The target was the ATP-binding protein of a phosphonate ABC transporter from Cyanobacteriota. The site combined a helical face, where leucines lay among polar and charged side chains, with neighbouring loops that offered exposed backbone, hydrophobic side chains and several charges.

Target sequence: MNAEETPLLVVEKLTKHYDTSVLEDVSFTIRPRTFTAVLGPSGAGKSTLLRCILQLTRPDRGRVWFRDCELTGCGPLELRRQRSQIATIAQQYDLVRRRTALENCLGGRLSELPLWRCLLGSFPQRLQTEALEALARVQLLDVAFQRADRLSGGQKQRVAIARALTQRAQLVLADEPVASLDPQTARAVLVLLRSLCDREGLTVVCNLHQVEWAQQYSDRILGLRDGQLVLDRPTARVTESDLACLYGSERASLSWQKHSTEKHST

Starting design, an 83-residue minibinder: SGITWEELLAVAKANAHTPVMSQFYRAVLAYKRKNVLGLGDPDDLPDDALLSPEQKEDRNQNFLDLLVEVFERLMQAEREAAQ

The predicted pose of the binder on its target:
Amino acid sequence: MNAEETPLLVVEKLTKHYDTSVLEDVSFTIRPRTFTAVLGPSGAGKSTLLRCILQLTRPDRGRVWFRDCELTGCGPLELRRQRSQIATIAQQYDLVRRRTALENCLGGRLSELPLWRCLLGSFPQRLQTEALEALARVQLLDVAFQRADRLSGGQKQRVAIARALTQRAQLVLADEPVASLDPQTARAVLVLLRSLCDREGLTVVCNLHQVEWAQQYSDRILGLRDGQLVLDRPTARVTESDLACLYGSERASLSWQKHSTEKHST
Amino acid sequence: SGITWEELLAVAKANAHTPVMSQFYRAVLAYKRKNVLGLGDPDDLPDDALLSPEQKEDRNQNFLDLLVEVFERLMQAEREAAQ
């Protein structure tokens, strides 16, 4: 890709320790309009990385830049302003269960509203229009008025995506957004995210467990192992050797055992 | 806007030729059934029991105006996509 394009996100020497190192000297950049998959074994630091980017977990060292703002060095008001352009999608959806799909989408704009409007459910008509349009873009307009706890898992994730669209986020950080979904539903959600990158200019950084989905839907793969970035390549250039190194023999062994044992023992 | 629920439904149904406009028609129908006619699952609109009949009517009228605006925007987006 063109090295002269301005990165949307720059992570420099990001380090986080608790009792042991969770992230050590992690550096990378994210270009606009790309889908980046973050891979790695359990405990590799993938979720901590996303939390540090957002400053929900304060890194011990390093810097994070979002566009022209250093998130690691700004005050609370500026951080809130910058976070209004970064949406999150979580495995557990983070939807308010007794609120409708529409009301959950409007949650993406809470930072722009006086608290009393949010408490009374008194949203400006223009924001409701934007949220309904966002629901149309994720193919959920017909369930806009249903409670979140009445939606399927796939529909819940589409509401979370519509909330990100309602927020007008430039960057989406998705932490295992499909881990609790059946494979067909998971693929539909990933296809939707891919489509939003391709057609609407969205930028996505997505923690994934399934290597094949990262290979299928992403433009670039970042690999974390033991808190260190050990892989950073365009998806088309990632080899099975790269993945074997990232996961060691454990991942390769589990993958081979699943395919070989199930075929021959049944 | 000055349009009734029946008029909006008729116009939405007449224009439900694309996936987006079909979704819009079903959304209008679902809202009317639940909030205007009282036929939906009561758990799908939290706190509705706290509203007076006048407050429900004002809400429903405001939402009718909202849906008319959404209809116009979706129709415009469909026309632009077809160019």

All structures and changes in binding described here were predicted by computation, and none was measured.

The binder's helix 2 lay along the target loop from Gln139 to Phe145, and its helix 3 along the target helix from Gln125 to Glu133. The loop between these binder helices reached the target's Arg147 and Arg150. Each design was made from, and compared with, the baseline, meaning the best design up to that point.

Leu66Asn, in helix 3, came out behind the starting design in the prediction. The leucine had rested against the target's Gln125, Gln128, Thr129 and Leu132. The variant could not be placed reliably, but a polar amide was presumably a poor substitute for that nonpolar packing.

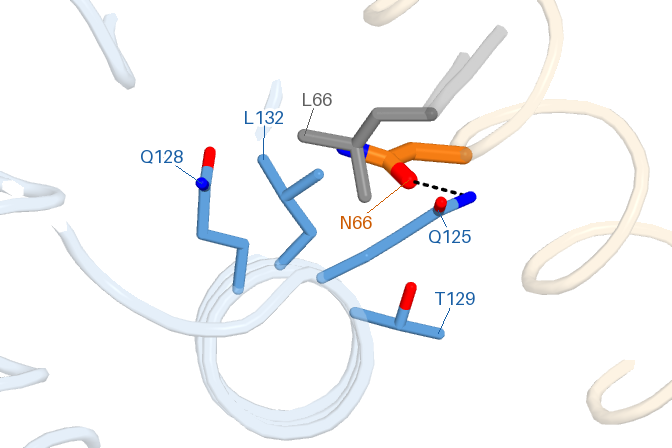
Leu66Asn beside the target's Gln125, Gln128, Thr129 and Leu132, with the old side chain in gray, the new one in orange and target residues in blue. The close-ups each come from a single predicted structure, whose polar contacts are dashed; the text counts only contacts that most of the models share.

Asp43Trp, in the binder's loop, was predicted to weaken binding greatly. The aspartate had formed a salt bridge with the target's Arg150, while its backbone hydrogen-bonded to Arg147. No trustworthy arrangement emerged for tryptophan, so the lost charge and the added bulk both remained possible causes.

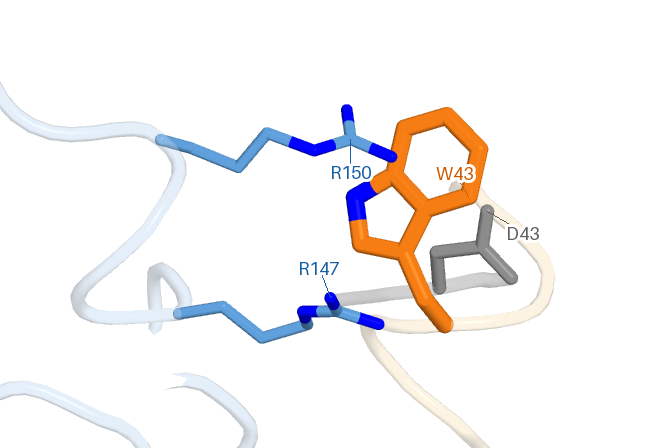
Asp43Trp, laid onto the earlier design's pose, with the target's Arg147 and Arg150.

With Asp44Phe, one residue along, the modelled interface deteriorated. This aspartate had only grazed the same two arginines, and the variant's placement was uncertain. A negative charge may have been useful near that basic patch even without close contact.

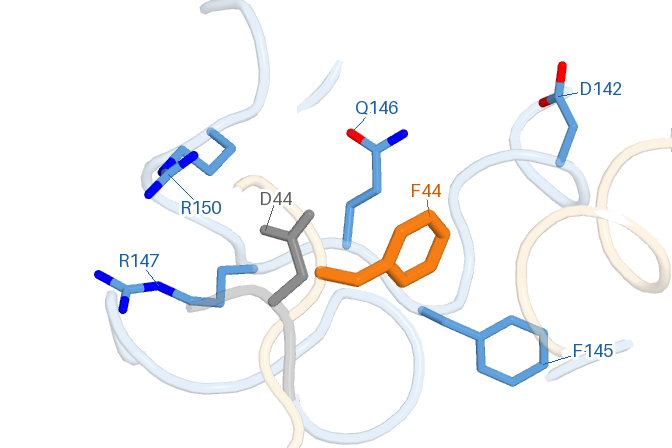
Asp44Phe, laid onto the earlier design's pose, near the target's Phe145, Arg147 and Arg150.

Leu66Val increased predicted affinity substantially and became the baseline. The shorter, still nonpolar side chain kept the target's Gln125, Gln128 and Thr129 but no longer reached Leu132. Elsewhere, the binder's Gln23 gained a hydrogen bond to the backbone of target Gln139, its Asn62 backbone bonded to Gln125, and its Phe63 met Gln128, while its Glu69 lost a bond to Gln125. This suggested that valine let the whole binder settle a little differently.

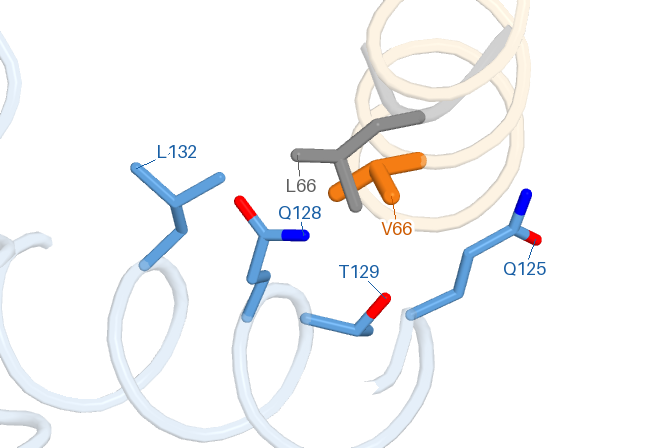
Leu66Val with the target's Gln125, Gln128, Thr129 and Leu132.

Ala12Val, in helix 1, fell behind this new baseline in the prediction. Neither residue made lasting contact with the target, although the binder's Gln23 lost its hydrogen bond to the backbone of target Leu141. The effect may have travelled through the binder's own packing, but the contacts did not show how.

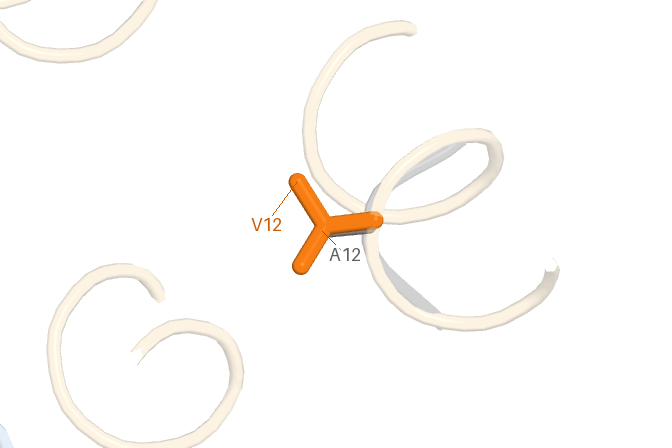
Ala12Val, with no target residue close enough to be drawn.

Predicted affinity dropped sharply with Val70Phe, in helix 3. Valine had sat against the target's Thr129 and Leu132, whereas the ring met Leu132, Glu133 and Leu141. The binder's Ala27 lost its contact with Leu141, its Arg73 stopped packing against Glu133, and its Gln23 lost the bond to Gln139. The ring apparently took room that other binder residues had been using.

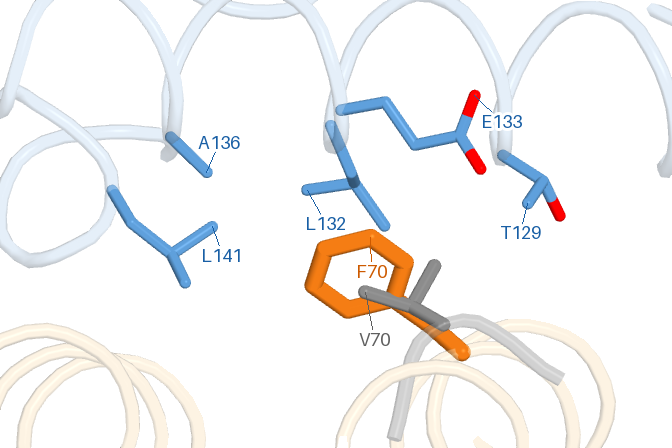
Val70Phe among the target's Thr129, Leu132, Glu133, Ala136 and Leu141.

Arg73Ala, a turn further along helix 3, made the modelled interface deteriorate badly. Arginine had lain across the target's Thr129 and Glu133 and formed a salt bridge with the latter, which alanine could scarcely reach. The binder's Gln23 also lost its bond to Leu141. A new salt bridge from binder Asp47 to target Arg99 and a hydrogen bond from binder Glu69 to target Thr129 did not make up the difference.

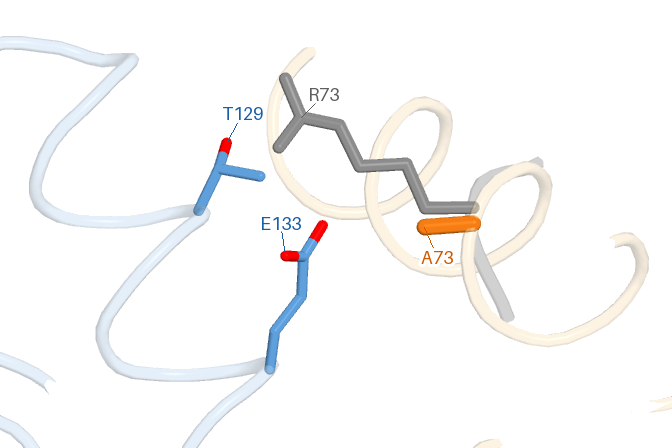
Arg73Ala opposite the target's Thr129 and Glu133.

Gln23Phe, in helix 2, was predicted to weaken binding. Glutamine had hydrogen-bonded to the backbone of the target's Gln139 and Leu141. Phenylalanine preserved the packing against Gln139 and Asp142, but its ring could not supply those bonds, which probably accounted for the loss.

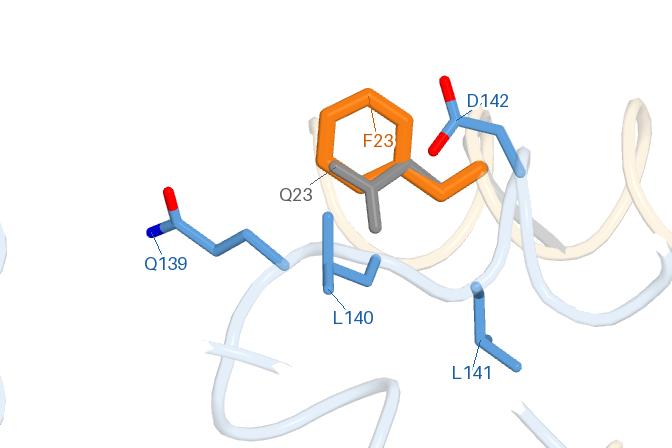
Gln23Phe beside the target's Gln139, Leu140, Leu141 and Asp142.

Val66His came out far behind in the prediction. Valine's fit against the target's Gln125, Gln128 and Thr129 gave way to a complex with no dependable geometry. A rigid, polar ring seemed ill suited to a spot that had favored a compact aliphatic group.

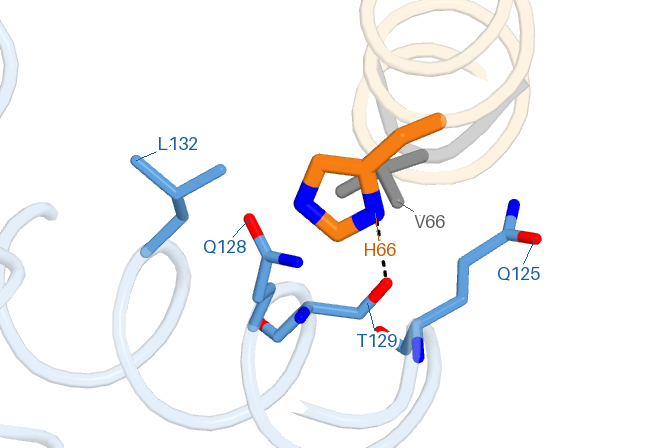
Val66His with the target's Gln125, Gln128, Thr129 and Leu132.

Arg73Val greatly decreased predicted affinity. The variant's contacts could not be read with confidence, but a short, neutral side chain had no means of replacing the salt bridge to the target's Glu133.

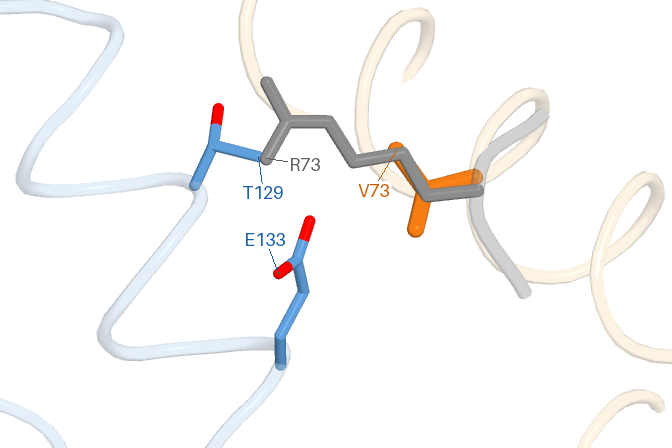
Arg73Val near the target's Thr129 and Glu133.

With Arg73Leu, the modelled interface also deteriorated severely. Leucine offered more hydrocarbon to stand in for arginine's stem against the target's Thr129 and Glu133, yet the binder found no convincing position. Taken with alanine and valine, this pointed to a need for arginine's charge and reach.

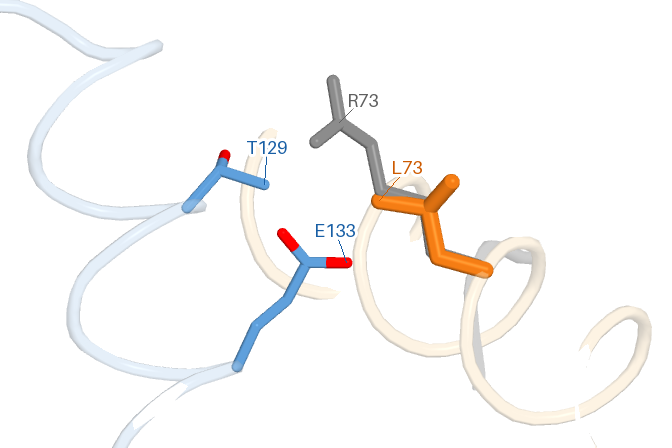
Arg73Leu near the target's Thr129 and Glu133.

Gln23Ile was predicted to weaken binding considerably. Isoleucine touched the target's Gln139, Leu141 and Asp142 but made none of glutamine's bonds to the backbone. Again, nonpolar contact seemed unable to replace them, though the contacts did not explain why isoleucine cost more than phenylalanine.

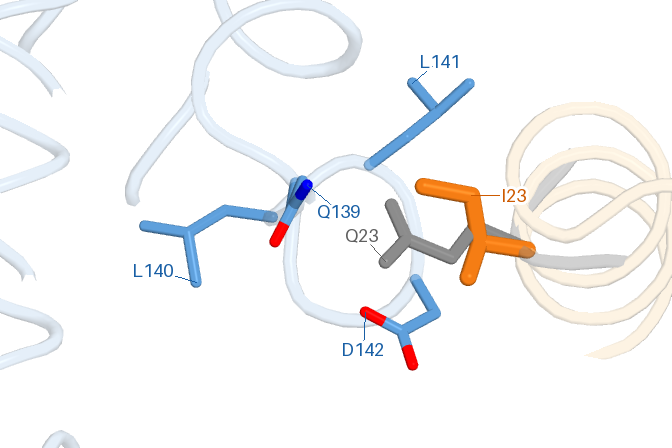
Gln23Ile beside the target's Gln139, Leu140, Leu141 and Asp142.

Val70Gln brought a large decrease in predicted affinity. Valine had covered the target's Thr129 and Leu132, and the variant could not be positioned with any certainty. Glutamine and phenylalanine differed in polarity but were both larger than valine, so space was probably limited here, and an amide beside leucine may have added to the penalty.

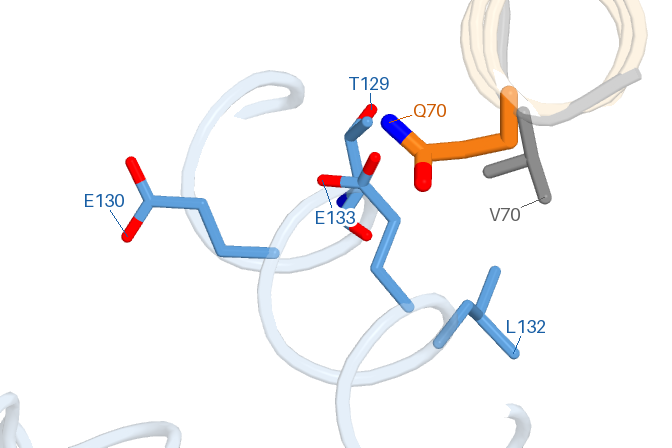
Val70Gln, laid onto the earlier design's pose, with the target's Thr129, Glu130, Leu132 and Glu133.

Arg26His, in helix 2, left predicted affinity about unchanged and was not carried forward. Arginine had packed against the target's Asp142 and formed a salt bridge with it, while histidine only brushed it. This ion pair therefore appeared much more dispensable than the one at binder position 73.

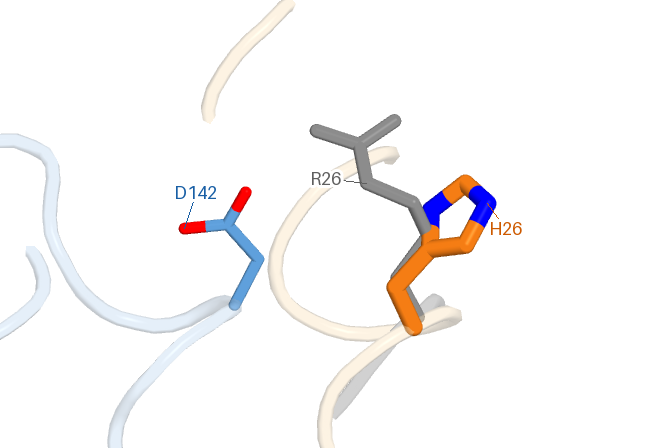
Arg26His next to the target's Asp142.

Val66Arg came out behind the baseline in the prediction. Arginine still lay against the target's Gln125 and Gln128 and hydrogen-bonded to Thr129, as the binder's Glu69 now did too. However, valine's packing against Thr129 was gone, as was the bond from the binder's Asn62 backbone to Gln125. Flexibility may have let arginine adapt better than histidine without matching valine's fit.

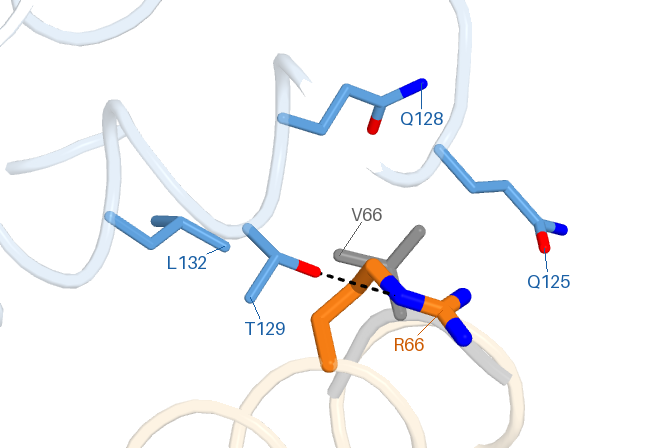
Val66Arg with the target's Gln125, Gln128, Thr129 and Leu132.

Glu69Thr, in helix 3, was predicted to strengthen binding and joined Val66 in the baseline. Both side chains made only glancing contact with the target's Thr129, and no contact was gained or lost elsewhere, so the interface offered no clear explanation.

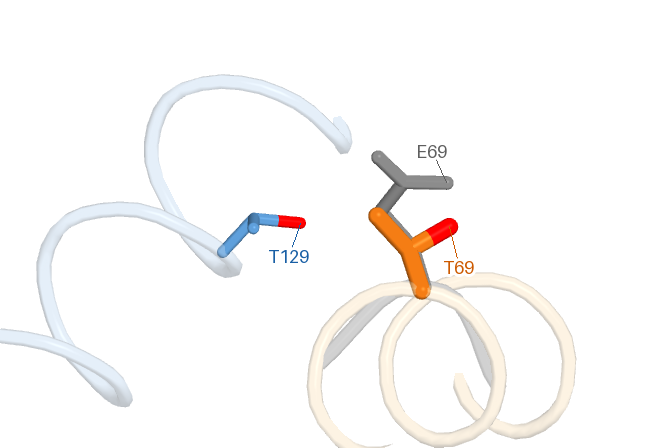
Glu69Thr near the target's Thr129.

With Phe63Met, also in helix 3, the modelled interface improved, and the edit was kept. Phenylalanine had touched the target's Leu102, Gln128, Leu132 and Phe145, of which methionine retained only Phe145. The binder's Asn62 now bonded to target Gln125 through its side chain instead of its backbone, and binder Asp47 came near the like-charged target Glu103. A flexible side chain may have eased the fit, but these changes did not readily account for the gain.

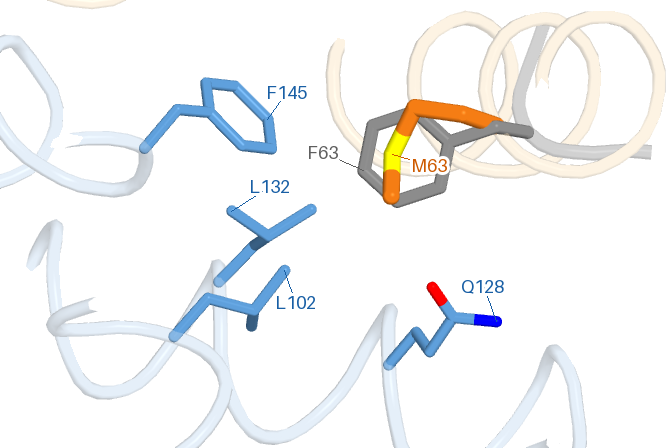
Phe63Met among the target's Leu102, Gln128, Leu132 and Phe145.

The best design overall carried Phe63Met, Leu66Val and Glu69Thr. It came out far ahead of the start in the prediction, with a confidently modelled interface.

Final sequence: SGITWEELLAVAKANAHTPVMSQFYRAVLAYKRKNVLGLGDPDDLPDDALLSPEQKEDRNQNMLDVLVTVFERLMQAEREAAQ

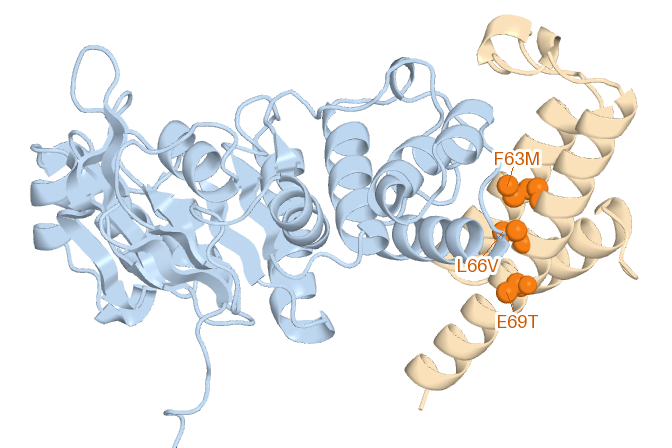
The whole final complex, with the target in pale blue, the binder in pale orange and the side chains that differ from the start as orange spheres.

Against the target's helix, the predictions favored compact nonpolar side chains at binder positions 66 and 70, where valine beat every larger or more polar residue tried. They also favored a long, positive arginine at 73, facing the target's Glu133, and heavily penalized aliphatic replacements. Methionine at 63 and threonine at 69 were preferred for less evident reasons.

Along the target's loop, the predictions favored glutamine at binder position 23, able to hydrogen-bond to exposed backbone, over hydrophobic residues. Near the target's Arg147 and Arg150, they preferred aspartates at 43 and 44 to aromatic rings, and in the final model it was Asp44 that paired with Arg150. The binder's Phe24 and Ala27 covered target Leu141, and its Tyr31 and Lys34 engaged target Phe145, though none of these was varied. Position 26 tolerated histidine, while position 12, away from the interface, was better left as alanine. The changes to avoid, by these predictions, were those that added bulk against the target's helix or traded the polar groups at 23, 43, 44 and 73 for hydrophobic ones.